The target is a Type II and III secretion system protein from Pseudomonas, possibly a single domain of it: MRWKIALLLLASASAASVQAADLKFSSAVDFTKMEVLLKDDQGANPDLVHLSVALAPAATERARAISLEALGQPLNLSINGQHISTGTVRSELGGELRITMSRSVAKRLLPTLID

The starting binder is a nanobody, numbered sequentially along its chain: QVQLVESGGGSVQAGGSLRLSCAASGNTLSDLNVGWFRQAPGKEREGVAALLDGNSYRYYADSVKGRFTVSLDNAKNTVYLQMNSLKPEDTALYYCAAGENPPIQQGNWRGDVKYWGQGTQVTVSA

Predicted structure:
């Protein structure tokens, strides 16, 4: 037990130093509020979809911890098993997030949010 | 690498209007989060208005909704703040701000600001 745990921790630390982090949400469990801006005729980019979410407490802590570890590095975002985007983490993530995606990604994601 | 230069500040009577400009060099503002903050003496810097998330989302502070309008001129790479119905409470140093627009961000974009202008003074007298 103690020997195997020490080996696993060493391997995990080495792997984490070289790979992009993953942040995965299940909307049914992780989102307590969702708002989608689908269209703004005064907006500059009609191909973008904006999702604003409030996170449940456990999801907030998970987002905070992962983003702090990945500051300045790529983060892969998935929602409901679908890849949304990869982007550099600029700051600690908290309980309210703004998520930007392409219209094609939104076409696949949005139906799953209301199922 | 992004430089922001504000202009258009000045003194005006209450009820008046001013338009602030912020010209950018080093990057295209339509690719950034861009907006305006202000700081009155003895107060913390607060967000006023912004064009967020590839300019697909407009933000306004509650205190300025319906009076202020943020806009972008892509050809001039310049963001504007049109301030109407000005009040003495709007007196502050106004800063242009910009930050990169990653696909996932905290709700309050202030933490993502990377570039600040030097500020332009707005003074509103009774």
């Amino acid at each position: 037990m103690r020997w195997k745990i020490a080996l696993l921790l060493l391997a995990s630390a080495s792997a984490a130093s070289v790979q992009a982090a993953d942040l995965k949400f299940s909307s049914a469990v992780d989102f307590t509020k969702m708002e989608v801006l689908l269209k703004d005729d005064q907006g500059a980019n009609p191909d973008l979809v904006h999702l604003s979410v409030a996170l449940a407490p456990a999801a907030t802590e998970r987002a905070r911890a992962i983003s702090l570890e990945a500051l300045g590095q790529p983060l892969n975002l998935s929602i409901n098993g679908q890849h949304i985007s990869t982007g550099t983490v600029r700051s600690e993530l908290g309980g309210e997030l703004r998520i930007t995606m392409s219209r094609s990604v939104a076409k696949r994601l949005l139906p799953t949010l209301i199922d | 690498q992004v430089q922001l230069v504000e202009s258009g500040g000045g003194s005006v009577q209450a009820g008046g209007s001013l338009r602030l400009s912020c010209a950018a060099s080093g990057n295209t503002l339509s690719d950034l989060n861009v907006g305006w903050f202000r700081q009155a003496p003895g107060k913390e810097r607060e967000g006023v208005a912004a064009l967020l998330d590839g300019n697909s989302y407009r933000y306004y502070a509650d205190s300025v909704k319906g009076r202020f309008t943020v806009s972008l001129d892509n050809a001039k790479n310049t963001v504007y703040l049109q301030m109407n119905s000005l009040k003495p409470e709007d007196t502050a140093l106004y800063y242009c701000a910009a930050g990169e627009n990653p696909p996932i961000q905290q709700g309050n974009w202030r933490g993502d600001v990377k570039y600040w202008g030097q500020g332009t003074q707005v003074t509103v007298s009774a």

Every structure and every change in binding described here comes from computation, not from measurement.

What happens with the swap P102V, in the binder's CDR3 loop, where the proline rests against the target's R90? Predicted binding is weaker, and the mutant cannot be placed reliably on the target. Valine is also nonpolar, but it branches close to the backbone and may fit this spot poorly. The starting design remains the template, the best binder so far and the one that receives the next swap.

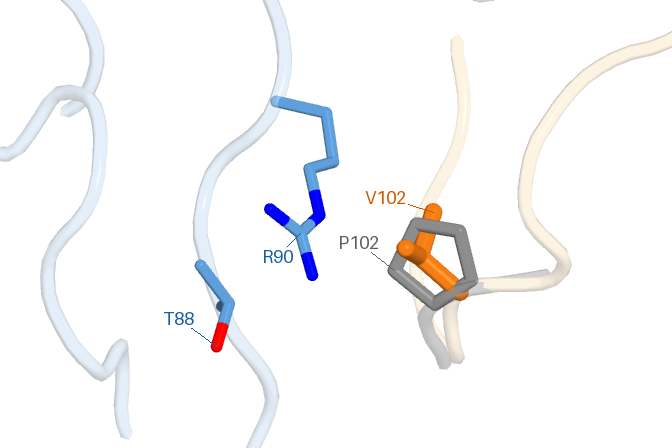
P102V near the target's T88 and R90, with the old side chain in gray, the new one in orange and target residues in blue. Each close-up shows one of several predicted models, with close polar atoms joined by dashes; a bond that most other predictions lack is treated as absent in the text.

The binder's W109, also in CDR3, only grazes the target's R98, so how does W109E fare? Predicted binding becomes much weaker, with no dependable model of the complex. So small a contact does not explain the loss. The tryptophan may support the loop's own fold, a job that a charged glutamate would do badly.

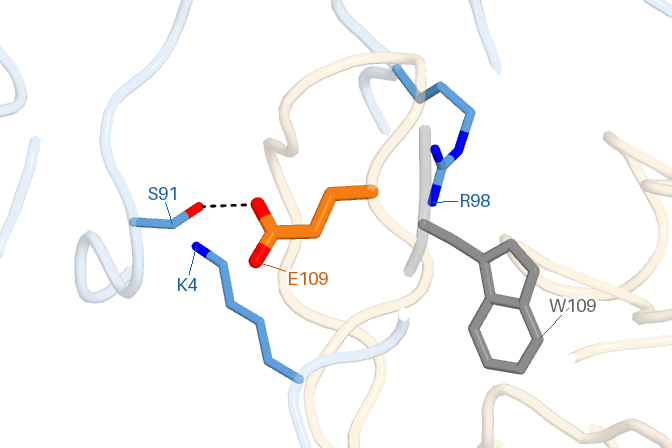
W109E with the target's K4, S91 and R98.

In CDR2, the binder's Y57 lies against the target's L37 and H50. What does Y57S do? The mutant's predicted binding is far weaker, and its position on the target is uncertain. Serine keeps a hydroxyl group but lacks the broad ring, which probably matters for covering the leucine and histidine.

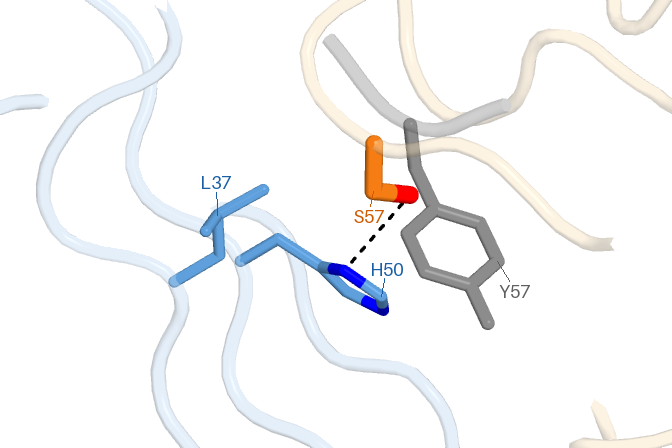
Y57S beside the target's L37 and H50.

What about L52R, at a CDR2 leucine of the binder that makes marginal contact with the target's R98? Weaker binding is predicted, and no clear binding arrangement emerges. The swap puts a positive charge near a target arginine, so repulsion is a plausible cause.

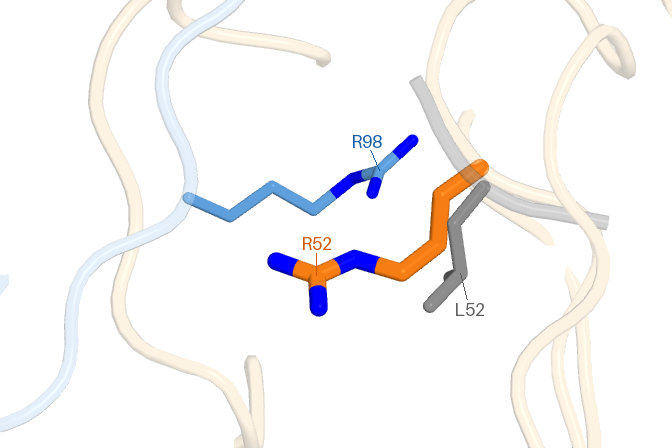
L52R beside the target's R98.

The binder's Q105, in CDR3, pairs its backbone with that of the target's R98, makes a further hydrogen bond to that residue and leans against it. How does Q105Y compare? Predicted binding is much weaker, and the model of the complex is unreliable. A rigid aromatic ring probably cannot reproduce the fit and hydrogen bonding of a slim, flexible glutamine.

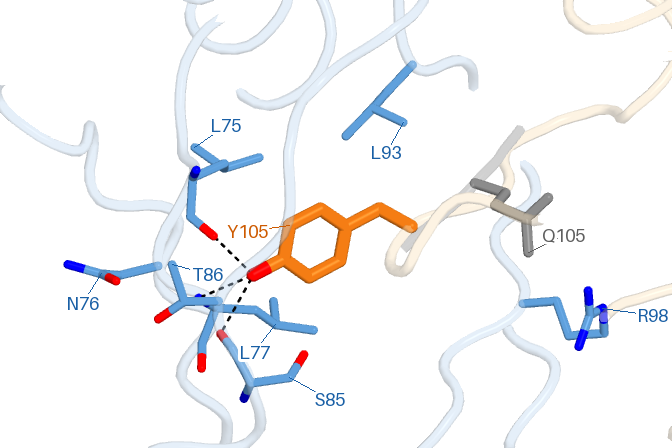
Q105Y among target residues including L77, L93 and R98.

The binder's P103 sits on the target's S85 and G87 and shares a backbone hydrogen bond with the target's T100. What follows from this CDR3 swap, P103I? Predicted binding weakens, and the binder shifts. The isoleucine now meets the target's L77 and L93, and new hydrogen bonds appear elsewhere, including one from the binder's D31 to the target's N45. In CDR2, however, N55 loses its backbone bond to the target's A44, and R58 lets go of the target's Q42. Isoleucine seems to settle into a different site at the expense of the original alignment.

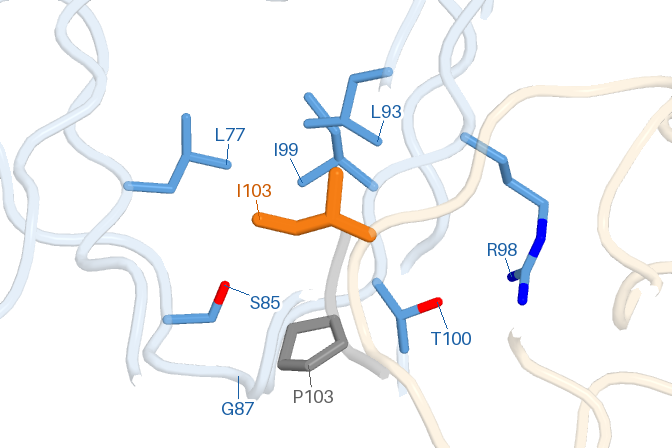
P103I with target residues including L77, S85, G87, L93 and T100.

In CDR2, the binder's D53 forms a salt bridge with the target's R98 and both touches and hydrogen-bonds to the target's H50. What is the effect of D53E? Far weaker binding is predicted, with no trustworthy placement of the mutant. Glutamate has the same charge but is one carbon longer, which suggests that the acid must sit at just the right distance to serve both partners.

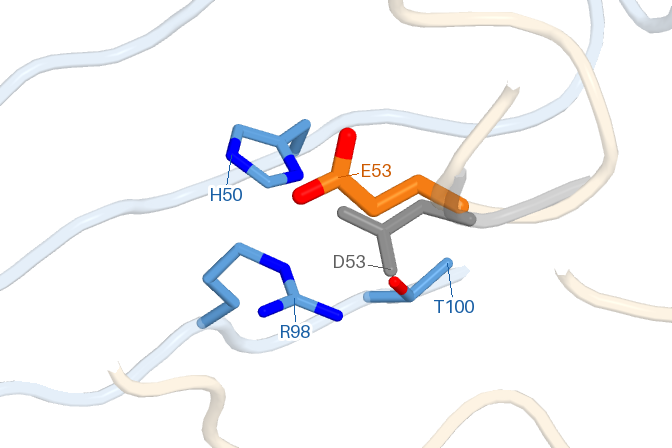
D53E, laid onto the earlier design's pose, with the target's H50, R98 and T100.

The binder's G107, in CDR3, uses its backbone to hydrogen-bond with the target's E96 and R98. What comes of G107T? Predicted binding is stronger, and this mutant becomes the template. The threonine keeps the backbone pairing with E96 and adds side-chain contact with it, though the bond to R98 goes. The binder's Q106 trades its bonds to the target's S91 and R98 for a bond to the backbone of E92 and contact with L93. The binder's Y57 now reaches R98, while its Q105 no longer leans on it. Threonine favors extended backbones, so it may steady the pairing as well as add surface.

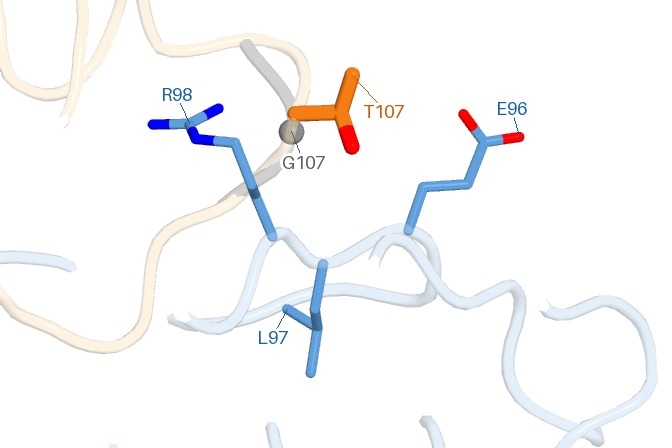
G107T beside the target's E96, L97 and R98.

How does the new template respond to G54N, at a CDR2 glycine that just brushes the target's A44? The swap leaves predicted binding weaker. The asparagine only skims the target's A44 and L48, while the binder's Q105 and T107 pick up contacts with R98. These changes do not account for the decline, though the loop may need a backbone shape that glycine adopts more easily.

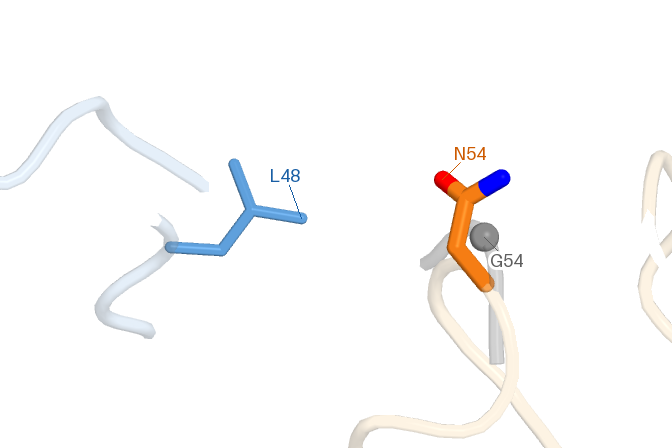
G54N near the target's L48.

The binder's Y57 now lies against the target's L37, H50 and R98, so what does Y57N bring? Predicted binding is far weaker, and the mutant has no well-defined place on the target. Asparagine, like serine, is small and polar. Together the two swaps suggest that this site needs tyrosine's large, flat surface.

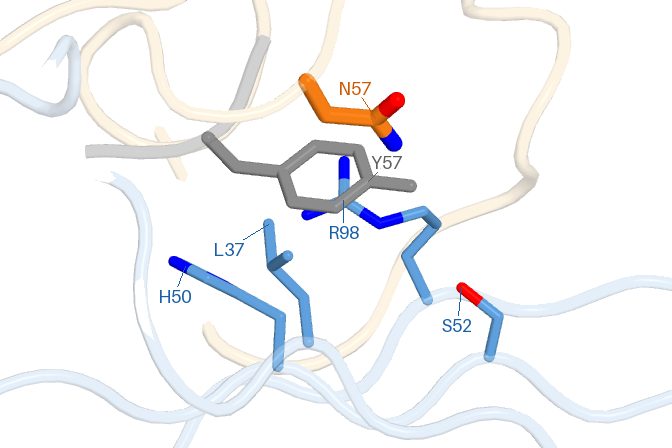
Y57N with the target's L37, H50, S52 and R98.

What about R110E, at a CDR3 arginine of the binder that has no lasting contact with the target? Much weaker binding is predicted, and the complex cannot be modelled with confidence. Interface contacts offer no explanation. Reversing the charge may disturb interactions that hold the binder's loop in shape.

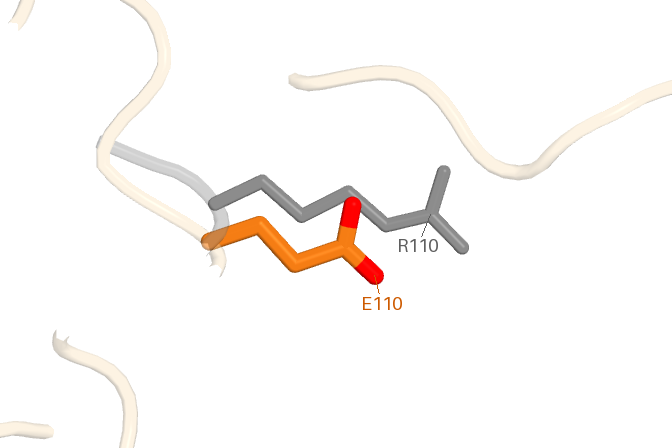
R110E, with no target residue close enough to be drawn.

With T107 in the template, the binder's P103 still rests on the target's S85 and G87 and pairs with the backbone of the target's T100. How does P103I behave in this setting? Predicted binding is far weaker, and this time no reliable arrangement is found. A bulky, branched side chain probably fits badly where the loop runs so close to the target's strand.

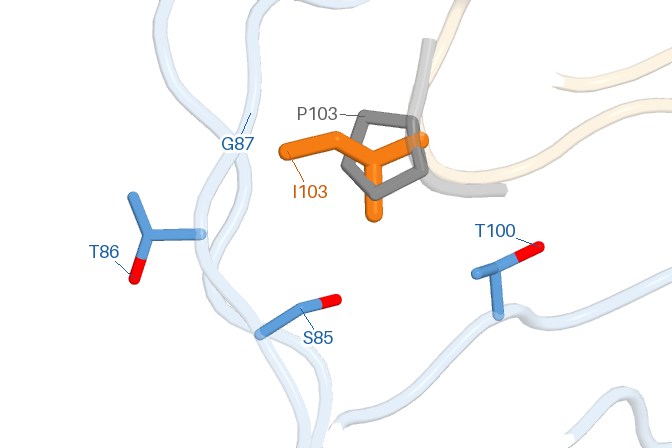
P103I beside the target's S85, T86, G87 and T100.

The binder's S56, in CDR2, touches the target's N45 and hydrogen-bonds to its H50. Where does S56F lead? It leads to much weaker predicted binding. The phenylalanine lies on the target's L37 and H50, but the hydrogen bond is gone and the binder's Y57 loses contact with L37. The backbone bond to the target's A44 passes from the binder's N55 to G54, and the binder's Q106 leaves the target's G94. The new ring appears to compete with Y57 and pull the loop out of alignment.

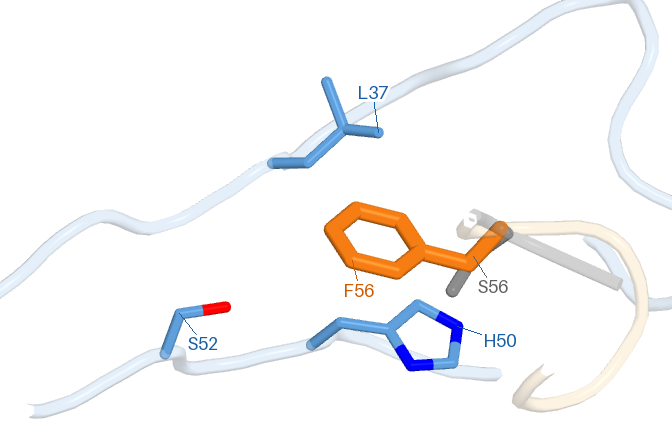
S56F, with the old binder laid onto the new pose, beside the target's L37, H50 and S52.

In the present template, the binder's P102 makes only faint contact with the target's T88. What happens with P102S? Stronger binding is predicted, and the mutant takes over as the template. The serine hydrogen-bonds to the backbone of T88. The binder's N101 also gains a backbone bond to the target's R90, and its T107 gains another bond to the backbone of the target's E96. Valine was tried on an earlier template, but the contrast suggests that this position favors a small side chain able to donate a hydrogen bond.

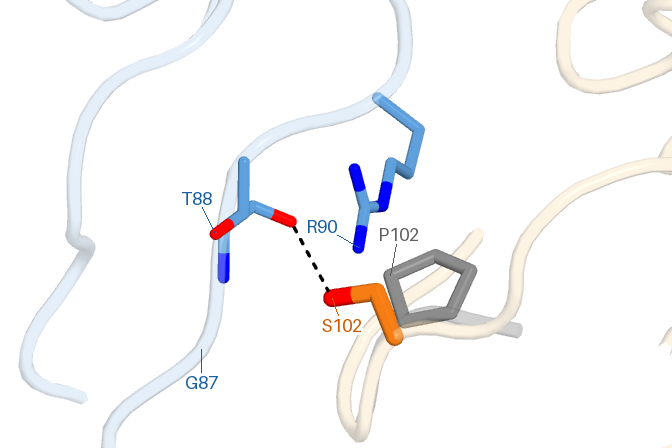
P102S with the target's G87, T88 and R90.

What does P103N do to the binder's proline, which still sits on the target's S85 and G87 and pairs with the target's T100? Predicted binding is about the same, so the template stays. The asparagine keeps the S85 contact and the T100 pairing, and adds a bond to the backbone of the target's T86. Meanwhile the binder's I104 loses contact with the target's L97 and I99. The polar gain and the nonpolar loss may cancel.

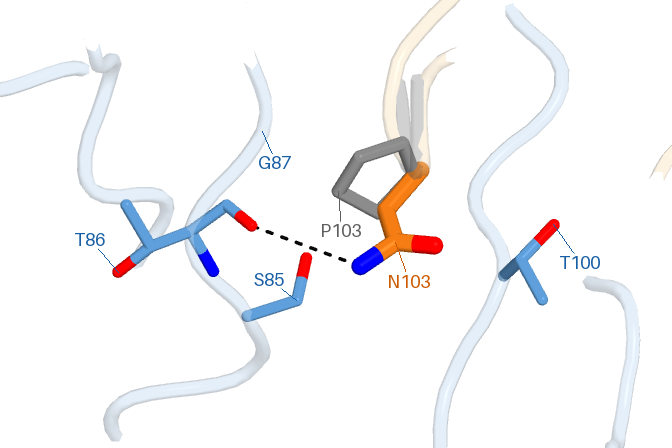
P103N beside the target's S85, T86, G87 and T100.

And how does P103Y fare, replacing the same proline over the target's S85 and G87? Predicted binding is weaker. The tyrosine keeps the backbone pairing with the target's T100 and lies against that residue, but leaves S85 and G87. Although the binder's Q105 regains contact with the target's R98, its D53 loses the bond to H50 and its T107 loosens from E96. Across the swaps here, compact residues seem to fit, while bulkier ones disturb the interface.

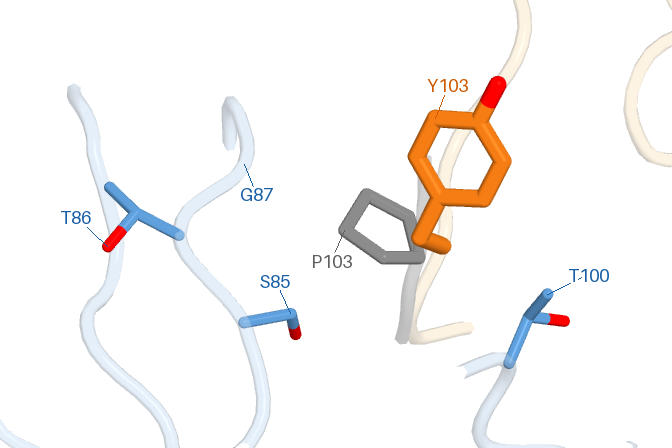
P103Y beside the target's S85, T86, G87 and T100.

The binder's E100, in CDR3, lies against the target's R90 and forms a salt bridge with it. What is the result of E100W? Predicted binding is essentially unchanged, and the template keeps its glutamate. Tryptophan gives up the salt bridge but still touches R90, while the binder's D53 loses contact with the target's T100. An aromatic ring can stack against arginine, which may make up for the lost charge pairing.

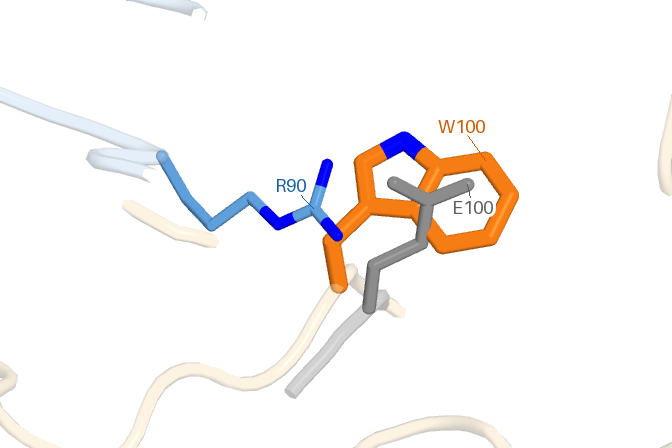
E100W beside the target's R90.

The binder's N101, in CDR3, meets the target only through a backbone hydrogen bond to R90. What does N101L change? Predicted binding grows stronger, and the swap is kept. Leucine makes the same backbone bond and no new contact, so the interface does not explain the gain. It may help the loop hold its bound shape.

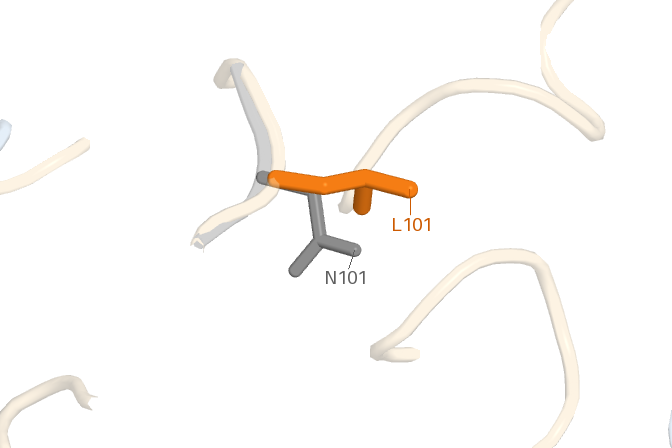
N101L, with no target residue near enough to be drawn.

The best design overall carries L101, S102 and T107, and its predicted binding is far stronger than that of the starting nanobody, with a confidently modelled interface: QVQLVESGGGSVQAGGSLRLSCAASGNTLSDLNVGWFRQAPGKEREGVAALLDGNSYRYYADSVKGRFTVSLDNAKNTVYLQMNSLKPEDTALYYCAAGELSPIQQTNWRGDVKYWGQGTQVTVSA

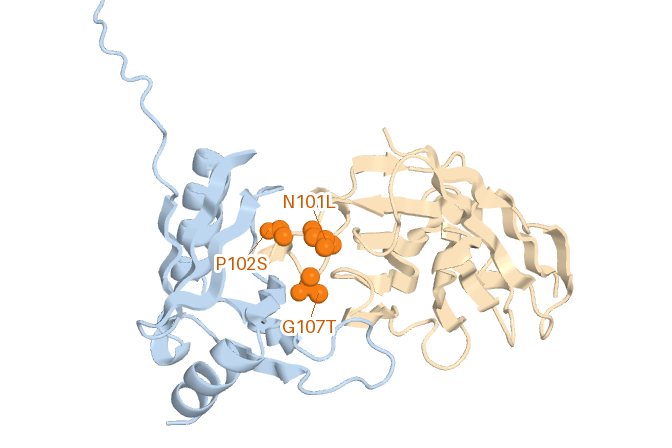
The whole final complex, with the target in pale blue, the binder in pale orange and the side chains that differ from the start as orange spheres.

For this target, the predictions favor a CDR3 that pairs its backbone with the strand running from the target's E96 to T100. On the binder, that means a compact proline or asparagine at 103, glutamine at 105 and threonine at 107. The binder's I104, never swapped, covers the nonpolar patch formed by the target's L77, L93, L97 and I99. A small hydrogen-bond donor at binder position 102 suits the backbone of the target's T88, leucine is favored at 101, and either glutamate or tryptophan at 100 can face the target's R90.

In CDR2, the predictions favor the short acid D53 between the target's H50 and R98, and the ring of Y57 across the target's L37, H50 and R98, with small residues at 54 and 56. The binder's R58, also never swapped, adds a salt bridge to the target's D40. The changes to avoid on the binder are added bulk at 56, 103 or 105, valine at 102, a longer acid at 53, a small polar residue at 57 and a positive charge at 52. The predictions also argue against acids in place of the binder's W109 and R110, even though these residues have little or no contact with the target.